# Tuning a minibinder against an EfeO-type cupredoxin-like protein

The target is an EfeO-type cupredoxin-like domain-containing protein from Tateyamaria, and the binder is a helical miniprotein of 75 residues.

Target sequence: MQRMMQIGAVLATLTTATAVSAAEHEILILPDAYFPSILYIDDGDTVIFVNLTESDHNIVAKNGKWAVGPIGPNSTHSMVVEKGTQTTFYDADVVSEEDGTFLVEGKMSFGEAPLD

Starting binder: SLEREVREKLEEIAREPSKETKFEAAELVRELAKERGKDTKDIRRLVERIRELIERGEDPQYLLGALEFAFERVA

The predicted pose of the binder on its target:
Amino acid sequence: MQRMMQIGAVLATLTTATAVSAAEHEILILPDAYFPSILYIDDGDTVIFVNLTESDHNIVAKNGKWAVGPIGPNSTHSMVVEKGTQTTFYDADVVSEEDGTFLVEGKMSFGEAPLD
Amino acid sequence: SLEREVREKLEEIAREPSKETKFEAAELVRELAKERGKDTKDIRRLVERIRELIERGEDPQYLLGALEFAFERVA
């Protein structure tokens, strides 16, 4: 019984069905930004939105096909992403008072992060 | 200066990461935030989350990025 489960081992904790295909990623929500601003993912990964602010935040996809929230202060919400999922998203709670445009944008990208 | 100390610590982490150097960087960022009058609740929560991720042994490149992100917000 090896501790290899710690490597992809989160799989033993939650889901053992797809040990070779799923990773978990965090996106941190701040009042005026996401970290990372671009998250690199694979088909079937889980994205965890972590609200580090004092207020609820709602996240909406650019194409309107998905939404997450409200995510309360110091709370999280996750979604599974697949090829074809809209990868550009906005903070629905941070909009320009002048024209209603979204001021905070995040992106996901299927592929490897640039090296260096 | 604290800013230089943070920058030097981040470069050290980029070359040879360790939990200890990451925790030191997080503390220095927090000290810089206090010096610059930017120790907001949001910054405190960000640094605390980074410390939790360090403790869990999160990917070194992610943690370096998170520390750099926090530094940029307080520098």

The site combines strands and loops. The target's Leu28, Leu30, Phe35, Val50 and Leu52 offer a hydrophobic surface, while its Glu26, Asp32 and Glu54 supply negative charge. The binder meets them with helices 3 and 4.

Every structure and change in binding described here is computed, not measured. Each mutant is built from the best design so far, the incumbent, and compared with it. Replacements are always in the binder.

## 1. R45V/Y62V

R45V/Y62V is predicted to diminish binding sharply. In the incumbent, Arg45 on helix 3 lies against the target's Leu52, hydrogen-bonds to its Thr53 backbone and pairs with its Glu54. Tyr62 on helix 4 touches the target's Phe35 and hydrogen-bonds to its Glu26 backbone. Valine's short, nonpolar side chain cannot supply those polar links, a plausible cause, though the mutant has no reliable modelled position.

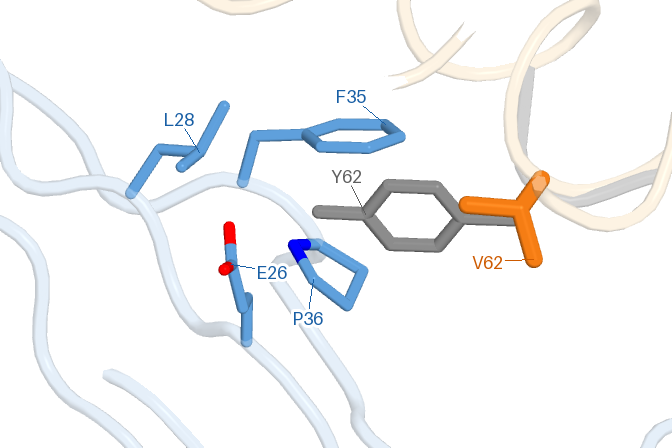
Y62V laid onto the incumbent's pose, with the old side chain gray, the new one orange, and target Glu26, Leu28, Phe35 and Pro36 blue. Each close-up shows one of several predicted models, with close polar atoms joined by dashes; the discussion ignores those that don't recur across predictions.

## 2. A66L/R73A

With A66L/R73A, predicted binding is much weaker. On helix 4, Ala66 sits against the target's Phe35 and Arg73 forms a salt bridge with its Asp32. Leucine may crowd the ring, and alanine gives up the charge, but the complex is too uncertain to show either effect.

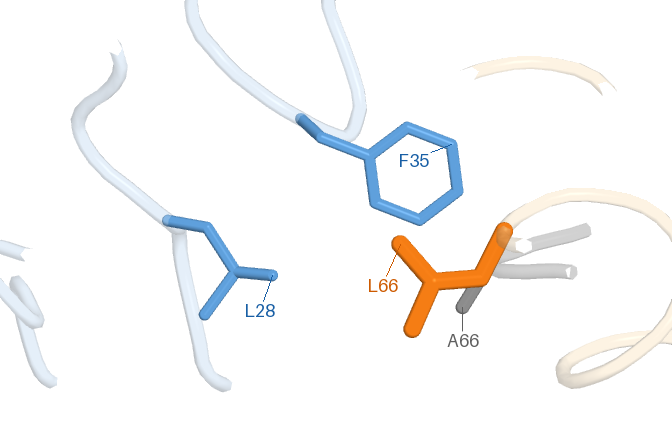
A66L beside target Leu28 and Phe35.

## 3. D42I/R49M

The predicted effect of D42I/R49M is strongly negative. On helix 3, Asp42 rests against the target's Pro31, while Arg49 pairs with its Glu26 and lies over its Val50 and Leu52. Methionine could imitate arginine's nonpolar stalk but not its charge. The mutant cannot be placed with confidence, and either replacement could be responsible.

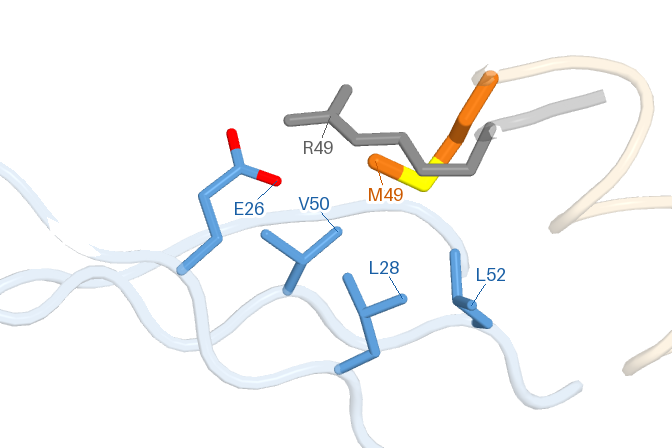
R49M laid onto the incumbent's pose, with target Glu26, Leu28, Val50 and Leu52.

## 4. L46A/F69R

Predicted binding falls steeply with L46A/F69R. Leu46 on helix 3 normally meets the target's Leu52, and Phe69 on helix 4 covers its Leu30 and Phe35. No dependable arrangement emerges, but shrinking one side chain and charging the other probably spoils this hydrophobic fit.

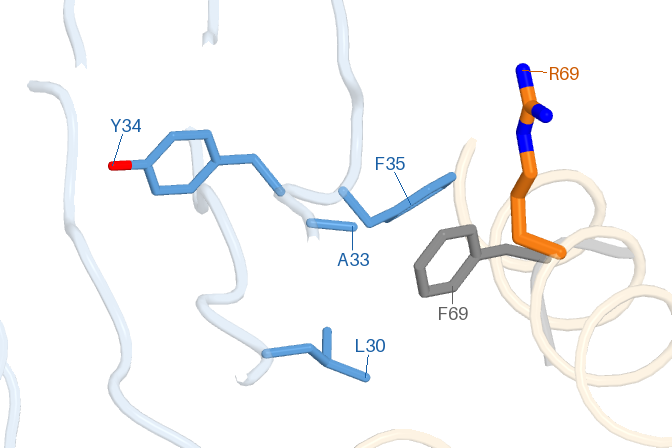
F69R laid onto the incumbent's pose, with target Leu30, Ala33, Tyr34 and Phe35.

## 5. K41R/R56A

K41R/R56A has a large negative predicted effect. On helix 3, Lys41 touches the target's Glu54 and Arg56 forms a salt bridge with its Glu26. Alanine cannot keep that bridge, while arginine at 41 preserves the charge with a bulkier tip. The mutant's placement is unresolved, and so is each replacement's share of the loss.

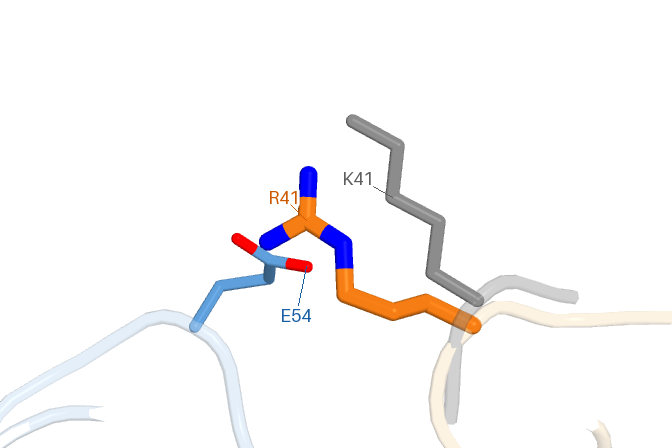
K41R laid onto the incumbent's pose, with target Glu54.

## 6. K22M/Q61H

K22M/Q61H is predicted to boost binding, and this mutant becomes the incumbent. Neither position 22 on helix 2 nor position 61 on helix 4 makes lasting contact with the target, before or after. Elsewhere, the binder's Arg45 gains packing against the target's Glu54. The benefit may be indirect, since the contacts do not readily explain it.

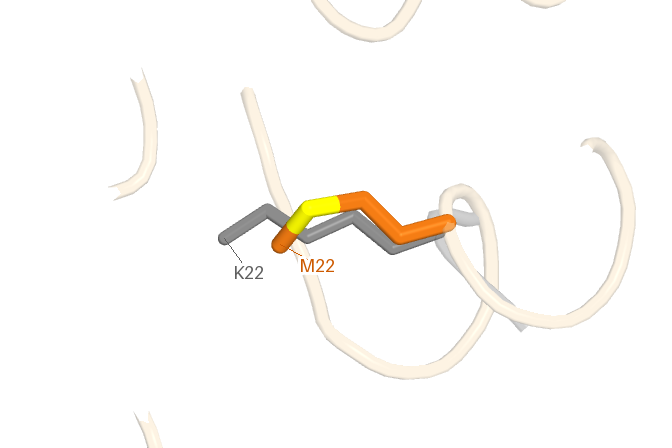
K22M, with no target residue near enough to draw.

## 7. R49E/Y62H

R49E/Y62H makes predicted binding far weaker. The incumbent's Arg49 pairs with the target's Glu26 and spreads over its Leu28, Val50 and Leu52, so glutamate here would probably turn attraction into repulsion. Histidine may also fail to reproduce Tyr62's contacts with the target's Phe35 and Glu26 backbone. There is no trustworthy complex in which to check either idea.

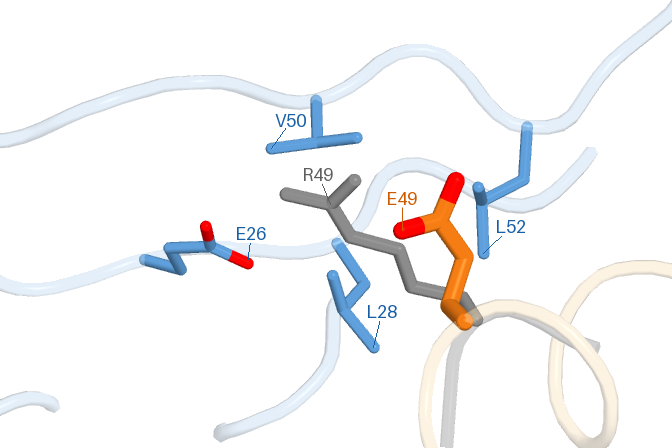
R49E laid onto the incumbent's pose, with target Glu26, Leu28, Val50 and Leu52.

## 8. K41V

The predicted effect of K41V is positive, and the replacement is carried forward. Valine still touches the target's Glu54 but lacks lysine's salt bridge to it. The binder's Arg45 also gives up its packing and bridge with Glu54 and now meets the target's Asn74, while Arg49 loses contact with the target's Leu52. Charge pairing with Glu54 thus seems dispensable, though the contacts leave the gain itself unexplained.

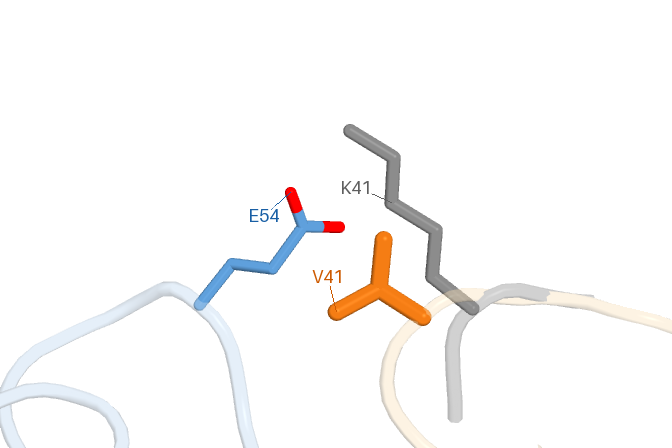
K41V beside target Glu54.

## 9. A66W/F69W

A66W/F69W is predicted to diminish binding greatly. The incumbent's Ala66 and Phe69 share the target's Phe35, and Phe69 also reaches its Leu30 and Ala33. Two tryptophans a helical turn apart are probably too bulky for this patch, although their actual fit cannot be modelled reliably.

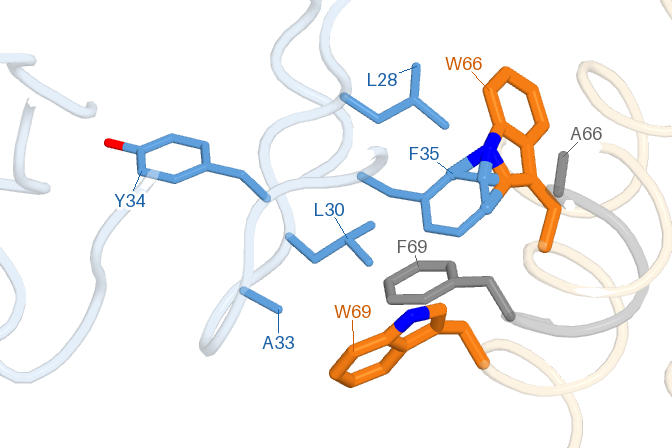
A66W and F69W with target Leu28, Leu30, Ala33, Tyr34 and Phe35.

## 10. R56K/F69L

For R56K/F69L, predicted binding is much weaker. Lysine at 56 keeps the charge but loses the salt bridge to the target's Glu26. Leucine at 69 retains the target's Leu30 and Phe35 but no longer reaches Ala33, and the binder's Arg73 slips off Leu30. Both replacements look conservative, yet each shortens a side chain, and either could account for the loss.

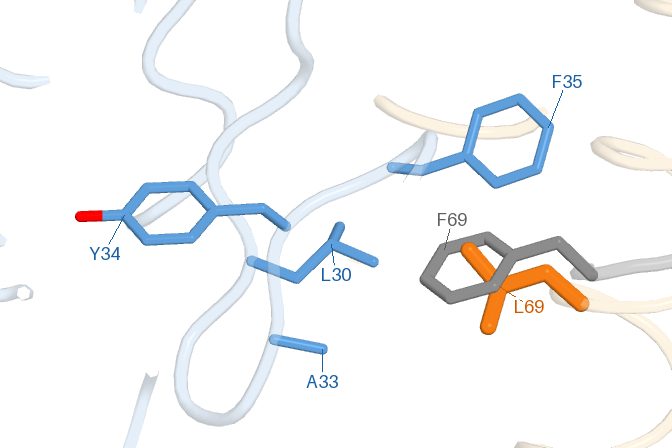
F69L with target Leu30, Ala33, Tyr34 and Phe35.

## 11. L46P/Y62M

The predicted effect of L46P/Y62M is severely negative. In the incumbent, Leu46 contacts the target's Leu52 and Tyr62 its Phe35, whereas the mutant has no well-defined placement. Proline lacks the backbone NH needed for helical hydrogen bonding and may distort helix 3. Methionine, for its part, removes an aromatic partner for Phe35.

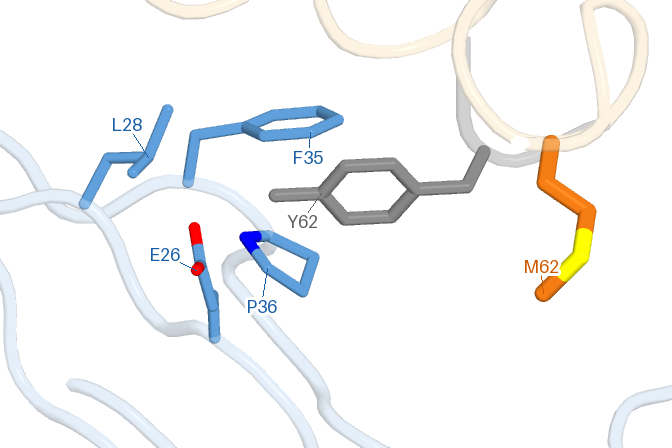
Y62M laid onto the incumbent's pose, with target Glu26, Leu28, Phe35 and Pro36.

## 12. R45A/L53E

R45A/L53E weakens predicted binding by a wide margin. Alanine cannot match Arg45's reach to the target's Leu52, Asn74 and Thr53 backbone. Leu53 on helix 3 only grazes the target's Glu26, and glutamate there would bring like charges close together. Both explanations are inferences, as the mutant's complex is uncertain.

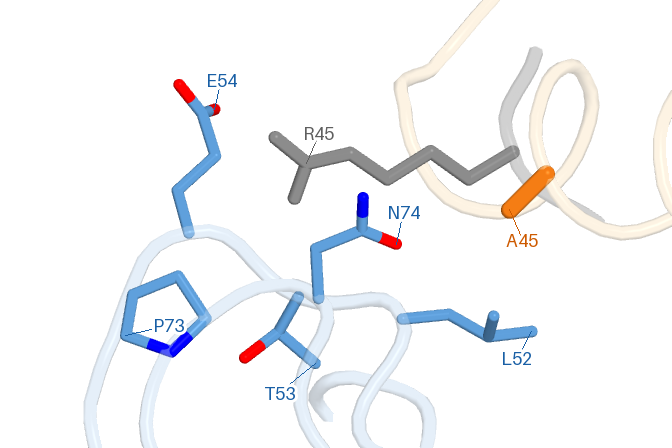
R45A laid onto the incumbent's pose, with target Leu52, Thr53, Glu54, Pro73 and Asn74.

## 13. R73M

R73M alone is predicted to diminish binding sharply. Methionine lies against the target's Leu30 as arginine does, but the salt bridge to its Asp32 disappears. Because the packing survives, this comparison points to the charge pair as the valuable part of Arg73.

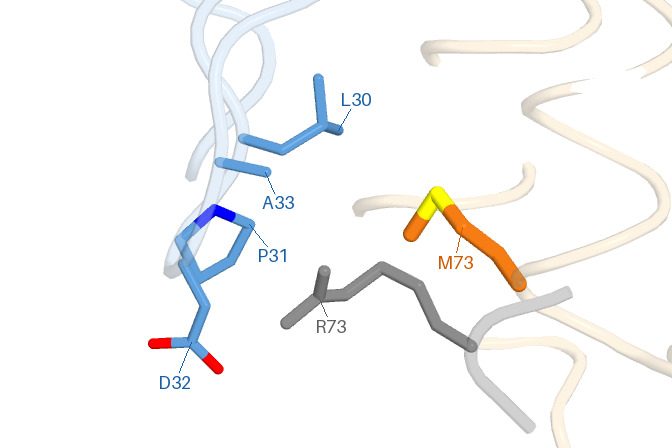
R73M with target Leu30, Pro31, Asp32 and Ala33.

## 14. H61Q

H61Q leaves predicted binding essentially unchanged, so the incumbent keeps His61. Neither side chain holds a persistent contact with the target. Since this replacement restores the starting glutamine, it suggests that K22M supplies the gain in mutant 6, although the background now includes Val41.

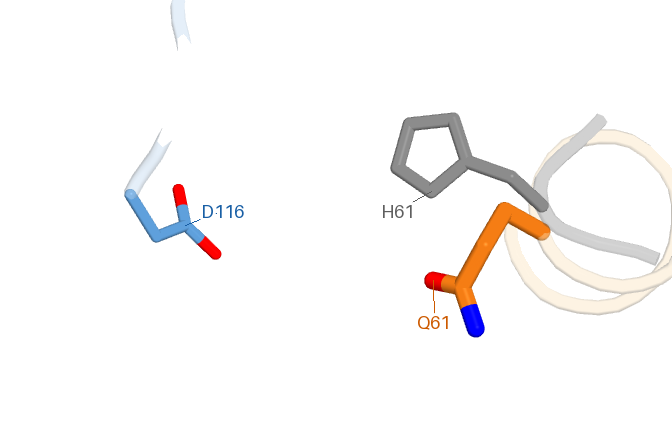
H61Q with target Asp116.

## 15. D42N/R45K

Predicted binding is far weaker with D42N/R45K. The incumbent's Asp42 touches the target's Pro31, and Arg45 engages its Leu52, Thr53 and Asn74. Lysine stays positive but lacks arginine's broad, flat hydrogen-bonding group, while asparagine keeps aspartate's shape without its charge. Either difference could matter, and no convincing binding geometry is found.

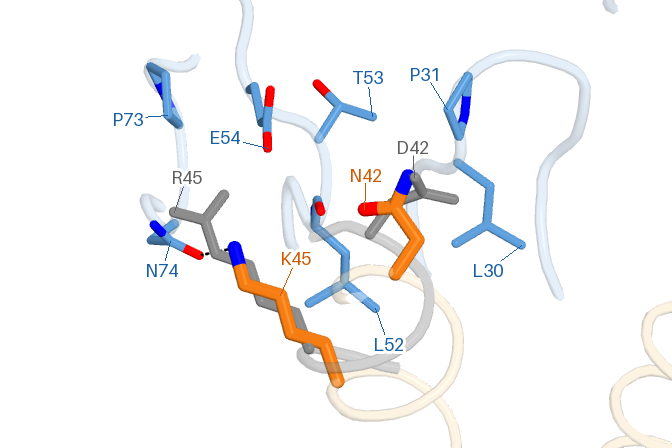
D42N and R45K with target Leu30, Pro31, Leu52, Thr53, Glu54, Pro73 and Asn74.

## 16. R45L/R49M

R45L/R49M has a strongly negative predicted effect. These nonpolar side chains can make neither Arg45's hydrogen bond to the target's Thr53 backbone nor Arg49's salt bridge to its Glu26. The new contacts are unclear, but hydrophobic bulk seems a poor substitute for this pair of arginines.

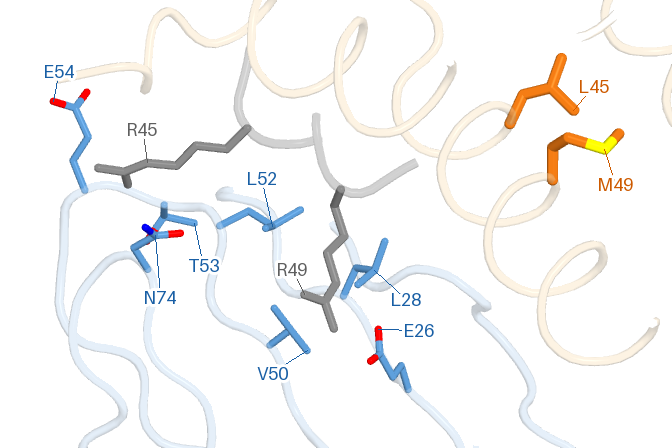
R45L and R49M laid onto the incumbent's pose, with target Glu26, Leu28, Val50, Leu52, Thr53, Glu54 and Asn74.

## 17. K34I/L53Y

K34I/L53Y is predicted to boost binding greatly, and both replacements join the incumbent. Where Leu53 only brushes the target's Glu26, Tyr53 hydrogen-bonds to it. The binder's Arg56 loses its bridge to Glu26, and Arg45 gains a hydrogen bond to the target's Leu52 backbone. Position 34 on helix 2 has no stable target contact either way. Tyrosine's reach and hydroxyl suit an acidic partner and offer the simplest explanation, but an indirect contribution from Ile34 remains possible.

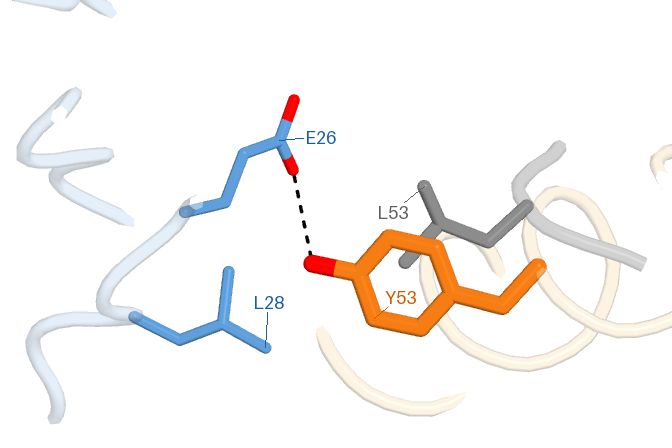
L53Y with target Glu26 and Leu28.

## 18. F69L

With F69L alone, predicted binding is much weaker. As in mutant 10, leucine keeps the target's Leu30 and Phe35 but loses Ala33, and the binder's Arg73 leaves Leu30. This replacement is therefore costly even without R56K. The phenyl ring appears to span the patch better and may help position Arg73.

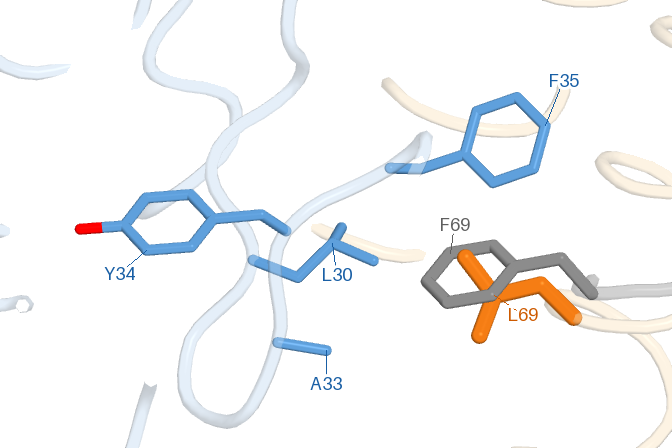
F69L beside target Leu30, Ala33, Tyr34 and Phe35.

## The final design

The best design is mutant 17, which carries K22M/K34I/K41V/L53Y/Q61H relative to the start. Its predicted binding is far stronger than the starting binder's, and its interface is modelled with confidence.

Final binder: SLEREVREKLEEIAREPSKETMFEAAELVRELAIERGKDTVDIRRLVERIREYIERGEDPHYLLGALEFAFERVA

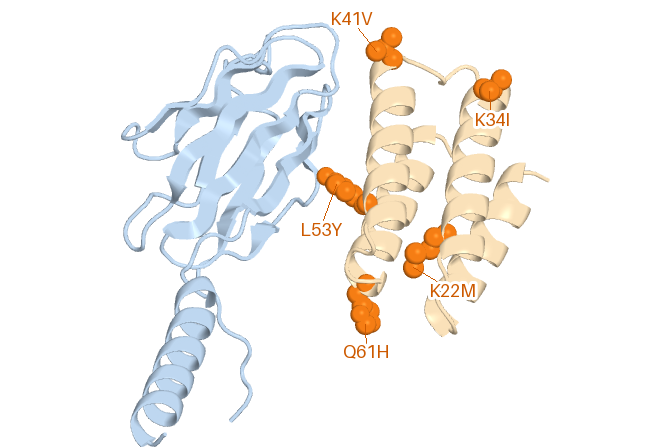
The final complex, with the target pale blue, the binder pale orange and the side chains that differ from the start as orange spheres.

## What this target wants from a binder

The predictions favor closely fitted hydrophobic packing supported by long polar side chains. The clearest evidence comes from single replacements on helix 4. Position 69 prefers phenylalanine to leucine over the target's Leu30, Ala33 and Phe35, and position 73 prefers arginine, which pairs with its Asp32. A small Ala66 and an aromatic Tyr62 complete the cover of Phe35, though they are tested only in double mutants.

On helix 3, the favored design directs Arg45 to the backbone of the target's Leu52 and Thr53, sets Leu46 against Leu52 and Asp42 against Pro31, and meets the target's Glu26 with a positive Arg49 and a hydrogen-bonding Tyr53. These preferences also rest on paired replacements. Not every salt bridge seems necessary: valine outperforms lysine at binder position 41, and the final design does without Arg56's bridge.

The predictions argue against removing the arginines at 45, 49 or 73, placing acids near the target's Glu26, crowding its Phe35 with oversized side chains, or putting proline in helix 3. Even a conservative-looking replacement can carry a large predicted cost on this surface.